# Shaping a minibinder for a nuclear transport factor 2 family protein

The surface this binder covers spans a helix, several strands and their connecting loops, where aromatic and aliphatic side chains lie among acidic ones. It belongs to a nuclear transport factor 2 family protein from Micrococcales.

Target sequence: MTNPIPTSGAADATATDITVDDIATAAQAIVDAFAANDEADYFGRFAPDCSFAFHTDGVIHTERDAWQQGWRELRADGWEVLECHSLVTHIQLIPEGGIFVHELETTARTGDDTETYRERETIVFTRRDGELVAVHEHLSTIDDTAADTQTDASEAAA

The 64-residue minibinder meets it with its first and third helices.

Starting binder: MNYTKPELISISRRLKNEIKEAKERGDDEEVERLLRELLEIVEQYPDNWAVRFYAFLVEQILSQ

Predicted structure:
């Protein structure tokens, strides 16, 4: 007796089903943990070898611990996130992950004062051990002014 | 000349606060004096990312 059924496929290889919503959820979790000042939750969402390219940093860091140390130093000095919001978002899927880009508005306490500032941020996610984890973050200024006002004032004064 | 990391963070935060206050009262000469002081610290300690963070905040304040 033979199995008479010809099948349309002997093995349905289910493609990895990372979706835009999966990337959006992973990114929102990072934003929320950052806004909560939750060190364990926030840094736990980055790979140990995550790289960081921040406009506020003179070097590219290739370890999560470098950013975590800087974060701890700011916290000890009285820095605290009060609010953090994604304003403009874009998600680009890649094999086994995604690229999340947003404009980010942060309100943070800086000692006895507060500041609200905007940055452009890219977070790259990849699947590791069945979970999406951040492996790179780029943080840049938003250059929506034609001239650097600091440079103009400095040059004029000289 | 040999500031510790906590001292650099604290000084940079103080300069940001003072620049903001001077700007709010329209004291342009004091803004310029304080800004020169901050920029010297940024130039001397380009690897201290908290110093650069407060410099970024100053740029945001002055662009308003």
């Amino acid at each position: 007796m033979t199995n008479p059924i010809p099948t349309s496929g002997a093995a349905d290889a289910t493609a990895t089903d990372i979706t835009v919503d999966d990337i959006a959820t992973a990114a929102q979790a990072i934003v929320d943990a950052f806004a909560a000042n939750d060190e364990a939750d926030y840094f736990g969402r980055f790979a140990p070898d995550c790289s960081f390219a921040f406009h506020t940093d003179g070097v590219i860091h290739t370890e999560r611990d470098a950013w975590q140390q800087g974060w701890r130093e700011l916290r000890a000095d009285g820095w605290e996130v009060l609010e953090c919001h994604s304003l403009v978002t874009h998600i680009q899927l890649i094999p086994e992950g995604g690229i999340f880009v947003h404009e980010l508005e942060t309100t943070a306490r800086t000692g006895d004062d507060t500041e609200t500032y905007r940055e452009r941020e890219t977070i790259v996610f990849t699947r590791r051990d069945g979970e999406l984890v951040a492996v790179h973050e780029h943080l840049s200024t938003i250059d929506d002014t034609a001239a650097d006002t600091q440079t103009d004032a400095s040059e004029a004064a000289a | 000349m040999n500031y510790t990391k906590p001292e650099l963070i604290s000084i940079s935060r103080r300069l940001k606060n003072e620049i903001k206050e001077a700007k709010e009262r329209g004291d342009d000469e004091e803004v310029e004096r304080l800004l020169r002081e901050l920029l010297e610290i940024v130039e001397q300690y380009p690897d201290n990312w908290a110093v650069r963070f407060y410099a970024f905040l100053v740029e945001q304040i002055l662009s308003q």

Nothing here has been made or measured: all structures and outcomes are computed. Each step mutates the current lead, the best design so far, and is judged against it.

## Isoleucine in place of Trp49

Q: Binder Trp49, on helix 3, rests against target Asp57, Trp67, Gly70 and Leu74. Is the isoleucine variant predicted to be the better binder?

A: No, it is predicted comparable, and tryptophan stays. Isoleucine keeps only the contact with target Trp67, which suggests that the large ring's wider reach is dispensable here.

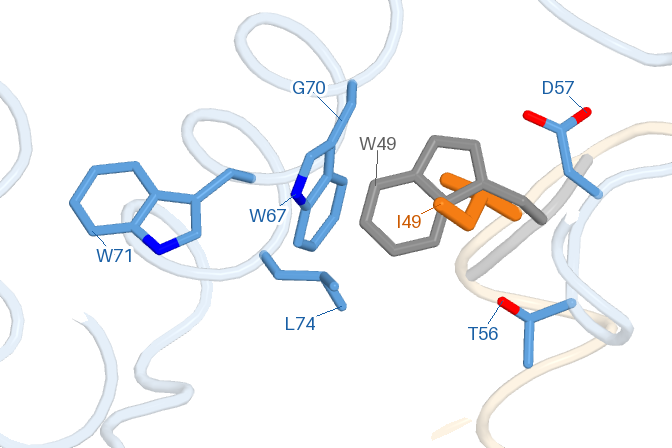
Isoleucine (orange) in place of Trp49 (gray), with target residues including Trp67 and Leu74 in blue. Here and below, any dashes link polar atoms that lie close in one sampled model; a bond that most other predictions lack is treated as absent in the text.

## Arginine in place of Phe56

Q: Binder Phe56, on helix 3, lies against target His55, Tyr117, Glu119 and Thr141. Should arginine be avoided here?

A: Yes, predicted binding drops, so phenylalanine remains. The binder sits differently, with arginine touching target Thr110 and forming a salt bridge with Asp113. A flexible, charged chain probably cannot replace the ring's broad packing surface.

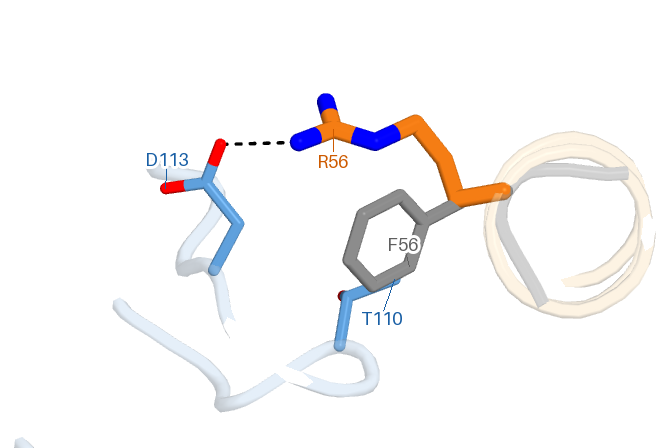
Arginine in place of Phe56 near target Thr110 and Asp113, with the old binder overlaid on the new pose.

## Tyrosine in place of Phe53

Q: Binder Phe53, on helix 3, nestles among target Thr56, Trp79 and Tyr117. Could tyrosine cost the binder some grip?

A: No, the modelled grip tightens, and this becomes the current lead. Tyrosine keeps those contacts, adds target Leu74, and hydrogen-bonds to Trp79 and Tyr117, while binder Lys16 settles against target Thr110. The hydroxyl likely suits aromatic neighbours that carry polar groups of their own.

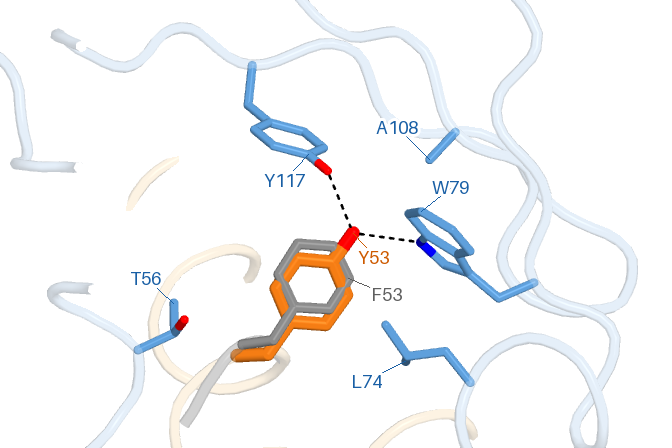
Tyrosine in place of Phe53, with target Leu74, Trp79 and Tyr117.

## Lysine in place of Arg52, methionine in place of Tyr53, arginine in place of Phe56

Q: Binder Arg52 touches target Thr56 and Asp57, while the binder's two rings cover a patch including target His55, Trp79 and Tyr117. Do these mutations push affinity up or down?

A: Far down, by prediction, and the current lead stands. No reliable bound arrangement emerges. Losing both rings is a plausible cause, though the mutations cannot be judged separately.

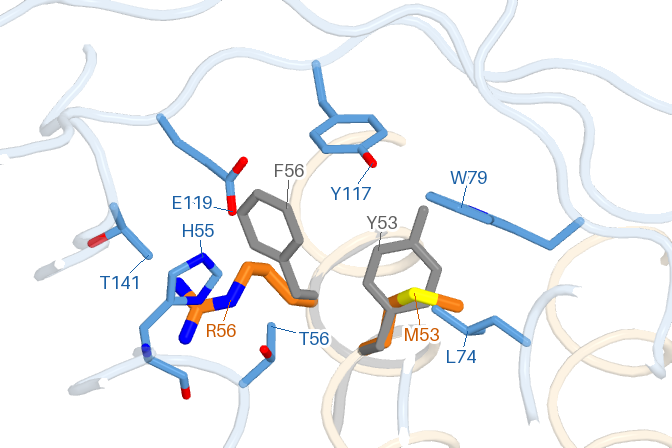
Methionine in place of Tyr53 and arginine in place of Phe56, overlaid on the earlier pose near target Trp79 and Tyr117.

## Lysine in place of Arg13, serine in place of Asn48, threonine in place of Ala50

Q: Binder Arg13, on helix 1, pairs with target Asp77 and touches Thr110. The binder's Asn48, in a loop, and Ala50, on helix 3, make no steady contact. Is this variant predicted to bind better?

A: Yes, predicted better, and all three mutations carry forward. The binder shifts: Lys13 pairs with target Asp112, Thr50 hydrogen-bonds to target Asp77, and Ser48 grazes target Glu73. Binder Lys5 also gains target Asp77, and binder Lys16 and Asn17 gain target Asp113, though Lys16 leaves Thr110. The wider polar network may explain the gain, with no single mutation clearly responsible.

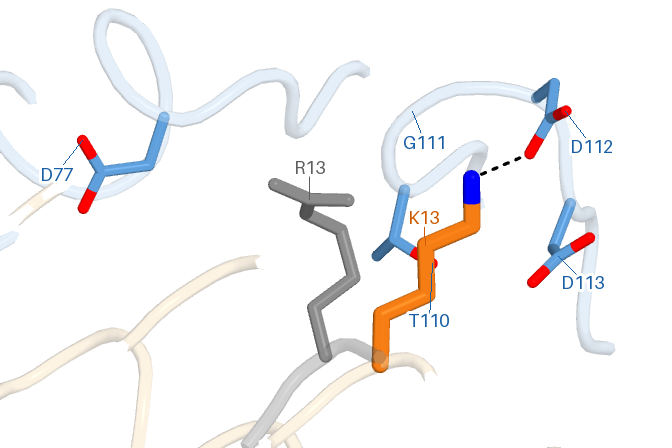
Lysine in place of Arg13, with target Asp77, Thr110 and Asp112.

## Asparagine in place of Lys13

Q: Binder Lys13 forms a salt bridge with target Asp112. Should asparagine be avoided here?

A: Yes, predicted binding drops steeply, and lysine stays. Asparagine only brushes target Asp77, Thr110 and Gly111, and the shifted binder loses the new polar links of its Lys5, Lys16 and Asn17. Short and polar, asparagine may offer too little, having neither lysine's charge nor much hydrocarbon surface.

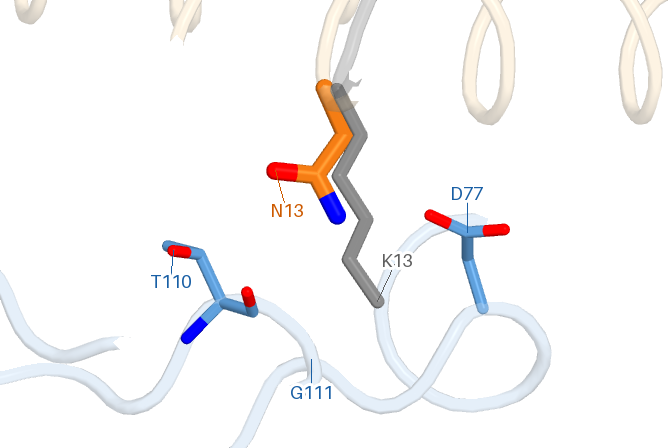
Asparagine in place of Lys13 near target Asp77 and Thr110, with the old binder overlaid on the new pose.

## Leucine in place of Tyr54

Q: Binder Tyr54, on helix 3, leans on target Thr110. Could leucine cost some grip?

A: No, the predicted grip tightens, making this the current lead. Leucine hardly reaches target Thr110, but binder Lys13 now lies against that residue and hydrogen-bonds to its backbone. The smaller side chain may leave room for helix 1 to settle.

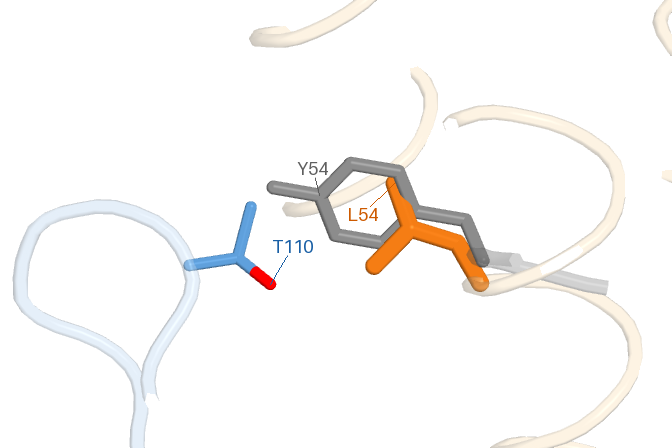
Leucine in place of Tyr54, beside target Thr110.

## Asparagine in place of Tyr53

Q: Binder Tyr53 contacts target Leu74, Trp79 and Tyr117, hydrogen-bonding to the last. Does asparagine move affinity up or down?

A: Computed affinity goes sharply down, so tyrosine is kept. The variant has no convincing placement on the target. Asparagine can also form hydrogen bonds, so the ring's bulk and reach are probably what is missing.

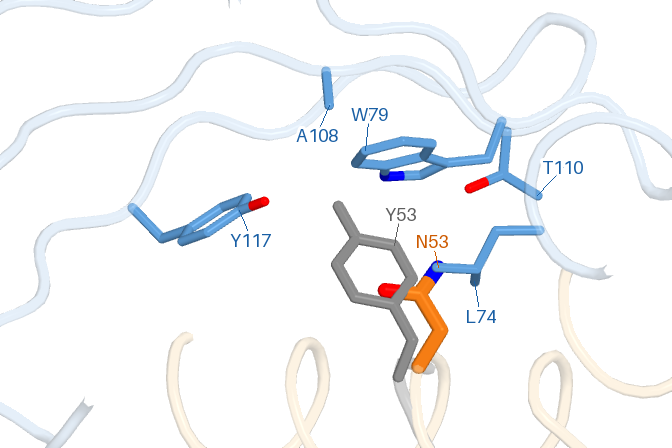
Asparagine in place of Tyr53, overlaid on the earlier pose near target Leu74, Trp79 and Tyr117.

## Arginine in place of Lys16

Q: Binder Lys16, on helix 1, bridges target Asp113 and Glu115. Is the arginine variant predicted to be the better binder?

A: No, predicted worse, and lysine stays. Arginine pairs only with target Asp113, and binder Lys13 loses target Asp112. The charge is unchanged, so lysine's compact tip may simply fit better between the two acids.

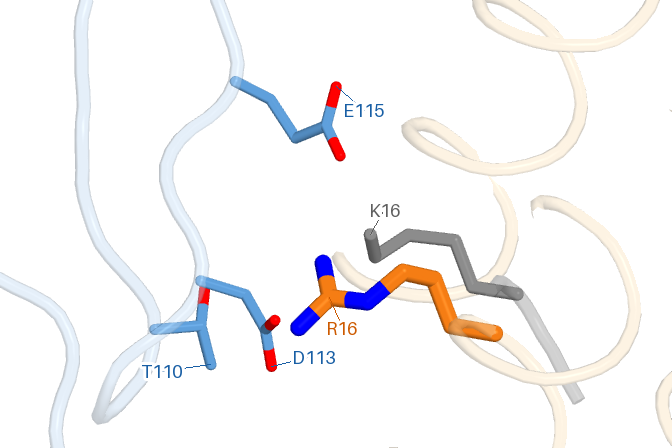
Arginine in place of Lys16, with target Asp113 and Glu115.

## Tryptophan in place of Ile9, glutamine in place of Lys16, histidine in place of Ile61

Q: Binder Ile9, on helix 1, touches target Asp77. Binder Lys16 bridges its two acids, and Ile61, on helix 3, grazes target Glu115. Should this combination be avoided?

A: Yes, predicted binding falls greatly, and none is adopted. Tryptophan meets target Asp77 and Thr110, glutamine hydrogen-bonds to Glu115, and histidine finds no steady partner. Salt bridges lost at binder positions 5 and 16 may outweigh the added packing.

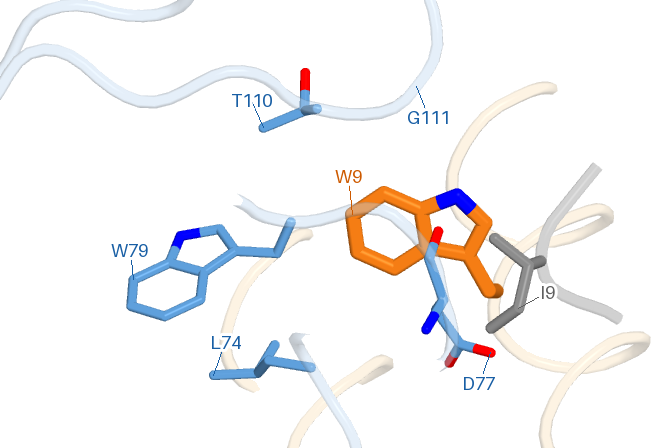
Tryptophan in place of Ile9, with target Asp77 and Thr110.

## Phenylalanine in place of Lys5, arginine in place of Lys13, phenylalanine in place of Thr50

Q: Binder Lys5, on helix 1, pairs with target Glu73 and Asp77. Binder Lys13 holds target Thr110, Asp112 and Asp113, and binder Thr50 bonds to target Asp77. Could these mutations cost some grip?

A: Yes, the modelled grip loosens greatly, and the current lead stands. Binder Phe5 has no lasting contact and Arg13 only faint ones, while Phe50 meets target Leu74, Asp77, Trp79 and Thr110. The new packing apparently cannot repay the combined polar losses.

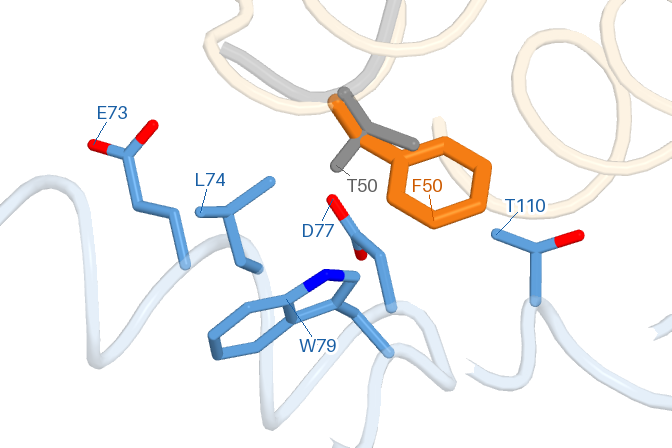
Phenylalanine in place of Thr50, with target Leu74, Asp77 and Trp79.

## Arginine in place of Thr50, lysine in place of Arg52, glutamate in place of Gln60

Q: Along binder helix 3, Thr50 bonds to target Asp77, Arg52 holds target Thr56 and Asp57, and Gln60 skims target residues including Tyr117 and Asp143. Do these mutations send affinity up or down?

A: Far down, as computed, so none carries forward. Without a dependable bound structure, contacts cannot explain the loss.

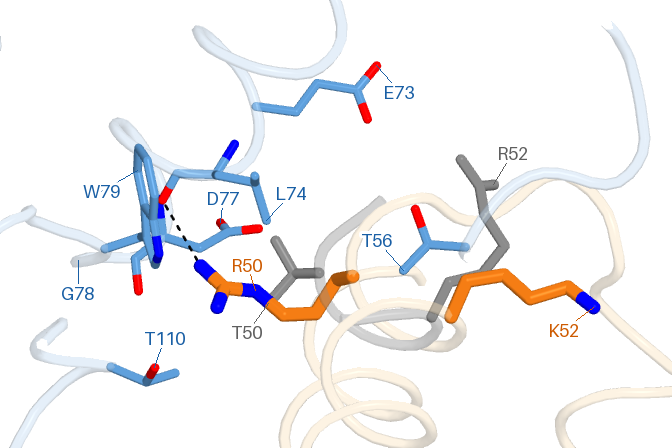
Arginine in place of Thr50 and lysine in place of Arg52, with target Thr56, Glu73 and Asp77.

## Arginine in place of Thr50

Q: Binder Thr50 sits against target Asp77 and hydrogen-bonds to it. Is arginine alone predicted to make a better binder?

A: No, predicted far worse, and threonine stays. Arginine forms salt bridges with target Glu73 and Asp77, but binder Lys5 loses those same partners. The long side chain seems to displace existing pairings at a site that may suit something smaller.

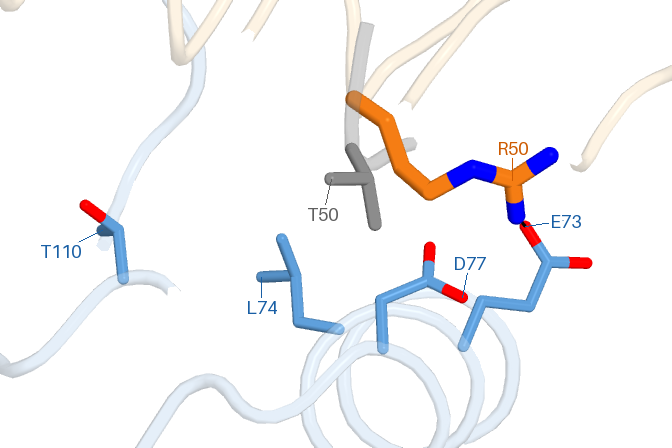
Arginine in place of Thr50, with target Glu73 and Asp77.

## Tyrosine in place of Thr50

Q: Binder Thr50 hydrogen-bonds to target Asp77, and tyrosine also carries a hydroxyl. Should this mutation be avoided?

A: Yes, expected binding drops heavily, so threonine remains. The ring contacts target Leu74, Asp77 and Trp79 without that hydrogen bond, and binder Lys5 loses its bridge to Asp77. Bulk here probably disturbs the polar arrangement around this acid.

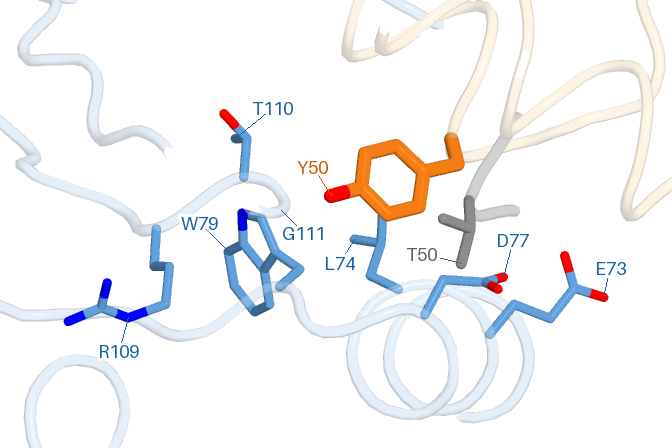
Tyrosine in place of Thr50, with target Leu74, Asp77 and Trp79.

## Asparagine in place of Ser48, proline in place of Trp49, methionine in place of Tyr53

Q: Binder Ser48 grazes target Glu73, binder Trp49 covers a broad patch around target Trp67, and binder Tyr53 meets target Leu74, Trp79 and Tyr117. Could these mutations weaken the grip?

A: Yes, the predicted grip loosens, and the current lead holds. The binder shifts, leaving asparagine without a steady partner, proline on target Glu73 and Leu74, and methionine on Trp79 alone. Reduced aromatic packing is a likely cause, though each mutation's share is unknown.

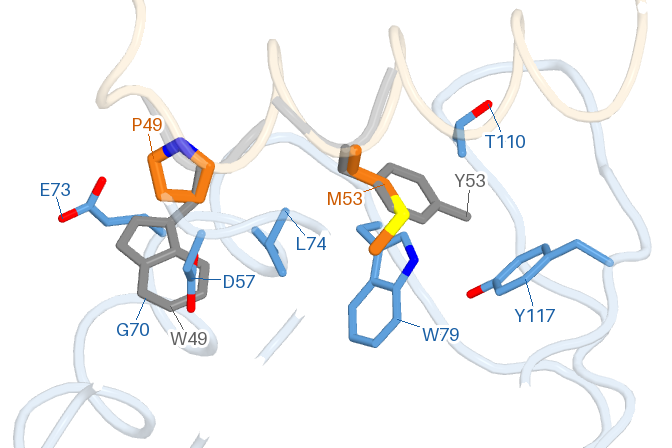
Proline in place of Trp49 and methionine in place of Tyr53, with target Glu73, Leu74 and Trp79.

## Arginine in place of Lys5, arginine in place of Lys20, histidine in place of Phe56

Q: On binder helix 1, Lys5 pairs with target Glu73 and Asp77, and Lys20 with target Glu115. Binder Phe56 covers target His55, Thr56, Tyr117 and Glu119. Do these mutations push affinity up or down?

A: Predicted affinity goes far down, and none is kept. In the shifted binder, Arg5 retains only target Glu73, while Arg20 and His56 lack steady contacts. Losing phenylalanine's nonpolar packing plausibly contributes, as may the missing salt bridges.

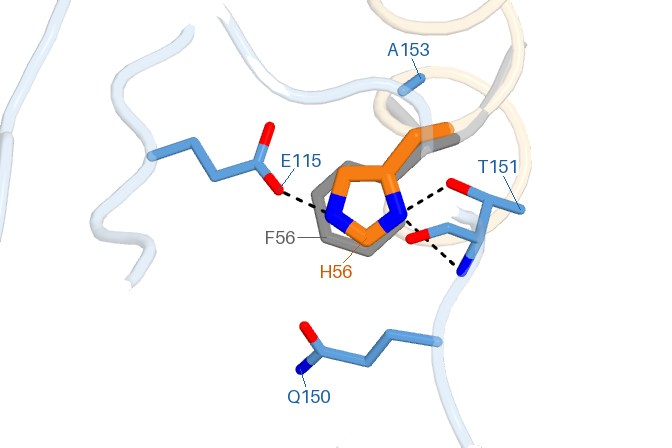
Histidine in place of Phe56, with target Glu115, Gln150 and Thr151, and the old binder overlaid on the new pose.

## Isoleucine in place of Lys13

Q: Binder Lys13 lies along target Thr110 and Asp113, bonds to the Thr110 backbone and pairs with Asp112. Is the isoleucine variant predicted to bind better?

A: No, predicted comparable, and lysine stays. Isoleucine touches only target Thr110. Given asparagine's earlier result, this suggests that hydrocarbon packing can serve here even without a charge.

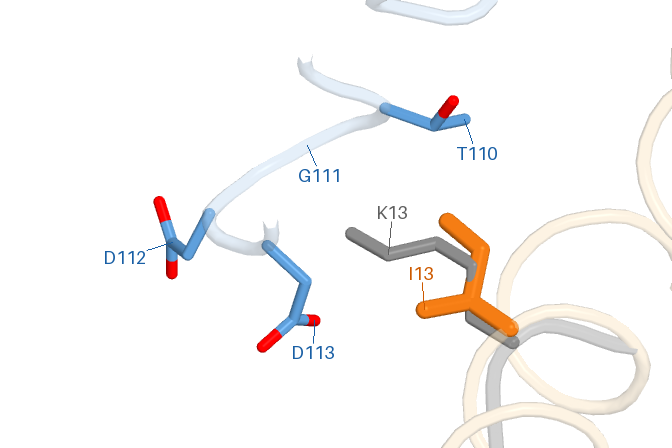
Isoleucine in place of Lys13, with target Thr110 and Asp112.

## Methionine in place of Ser63

Q: Binder Ser63, at the end of helix 3, skims target Asp143, Asp144 and Thr145. Should methionine be avoided?

A: Not necessarily; it is predicted neutral, and serine remains. Methionine brushes the same residues plus target Ile142, probably too lightly to matter. Binder Lys13 loses its polar links to target Thr110 and Asp112 at no apparent cost.

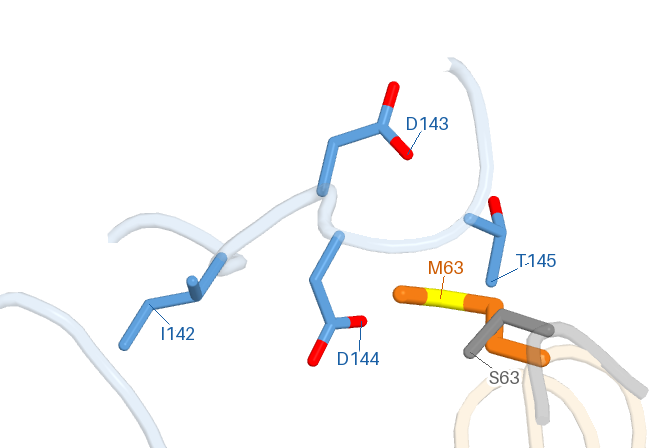
Methionine in place of Ser63, with target Ile142 through Thr145.

## The resulting design

The best design comes from the step placing leucine at position 54, and is predicted to bind far better than the start. It also carries Lys13, Ser48, Thr50 and Tyr53.

Final binder: MNYTKPELISISKRLKNEIKEAKERGDDEEVERLLRELLEIVEQYPDSWTVRYLAFLVEQILSQ

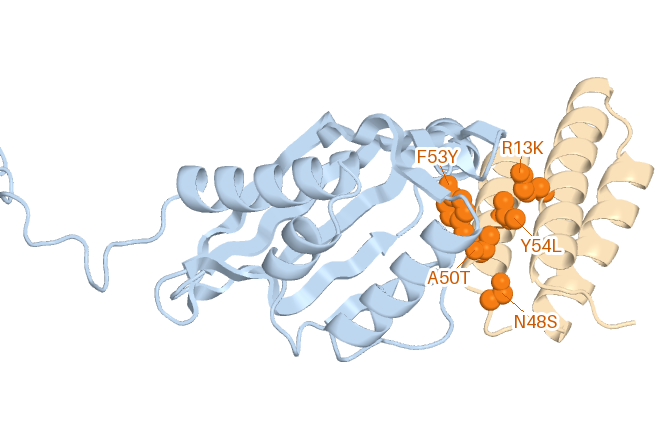
The final complex, with the target pale blue, the binder pale orange and the mutated side chains as orange spheres.

## What this target wants from a binder

The predictions favor an aromatic centre on binder helix 3: tyrosine at 53 against target Leu74, Trp79 and Tyr117, and phenylalanine at 56 against target His55 and Tyr117. Position 50 suits a small side chain, with threonine hydrogen-bonding to target Asp77. Binder Arg52 and Leu57 flank this centre, and position 49 accepts tryptophan or, in the starting design, isoleucine.

On helix 1, they favor lysines facing acids: position 5 toward target Glu73 and Asp77, 16 between target Asp113 and Glu115, and 20 toward Glu115. Position 13 takes lysine or isoleucine against target Thr110, beside which leucine is preferred to tyrosine at binder position 54.

They argue against bulky residues at 50, removing the ring at 53, arginine at 16 or 56, and asparagine at 13. A new contact that displaces an existing pairing can leave predicted binding weaker.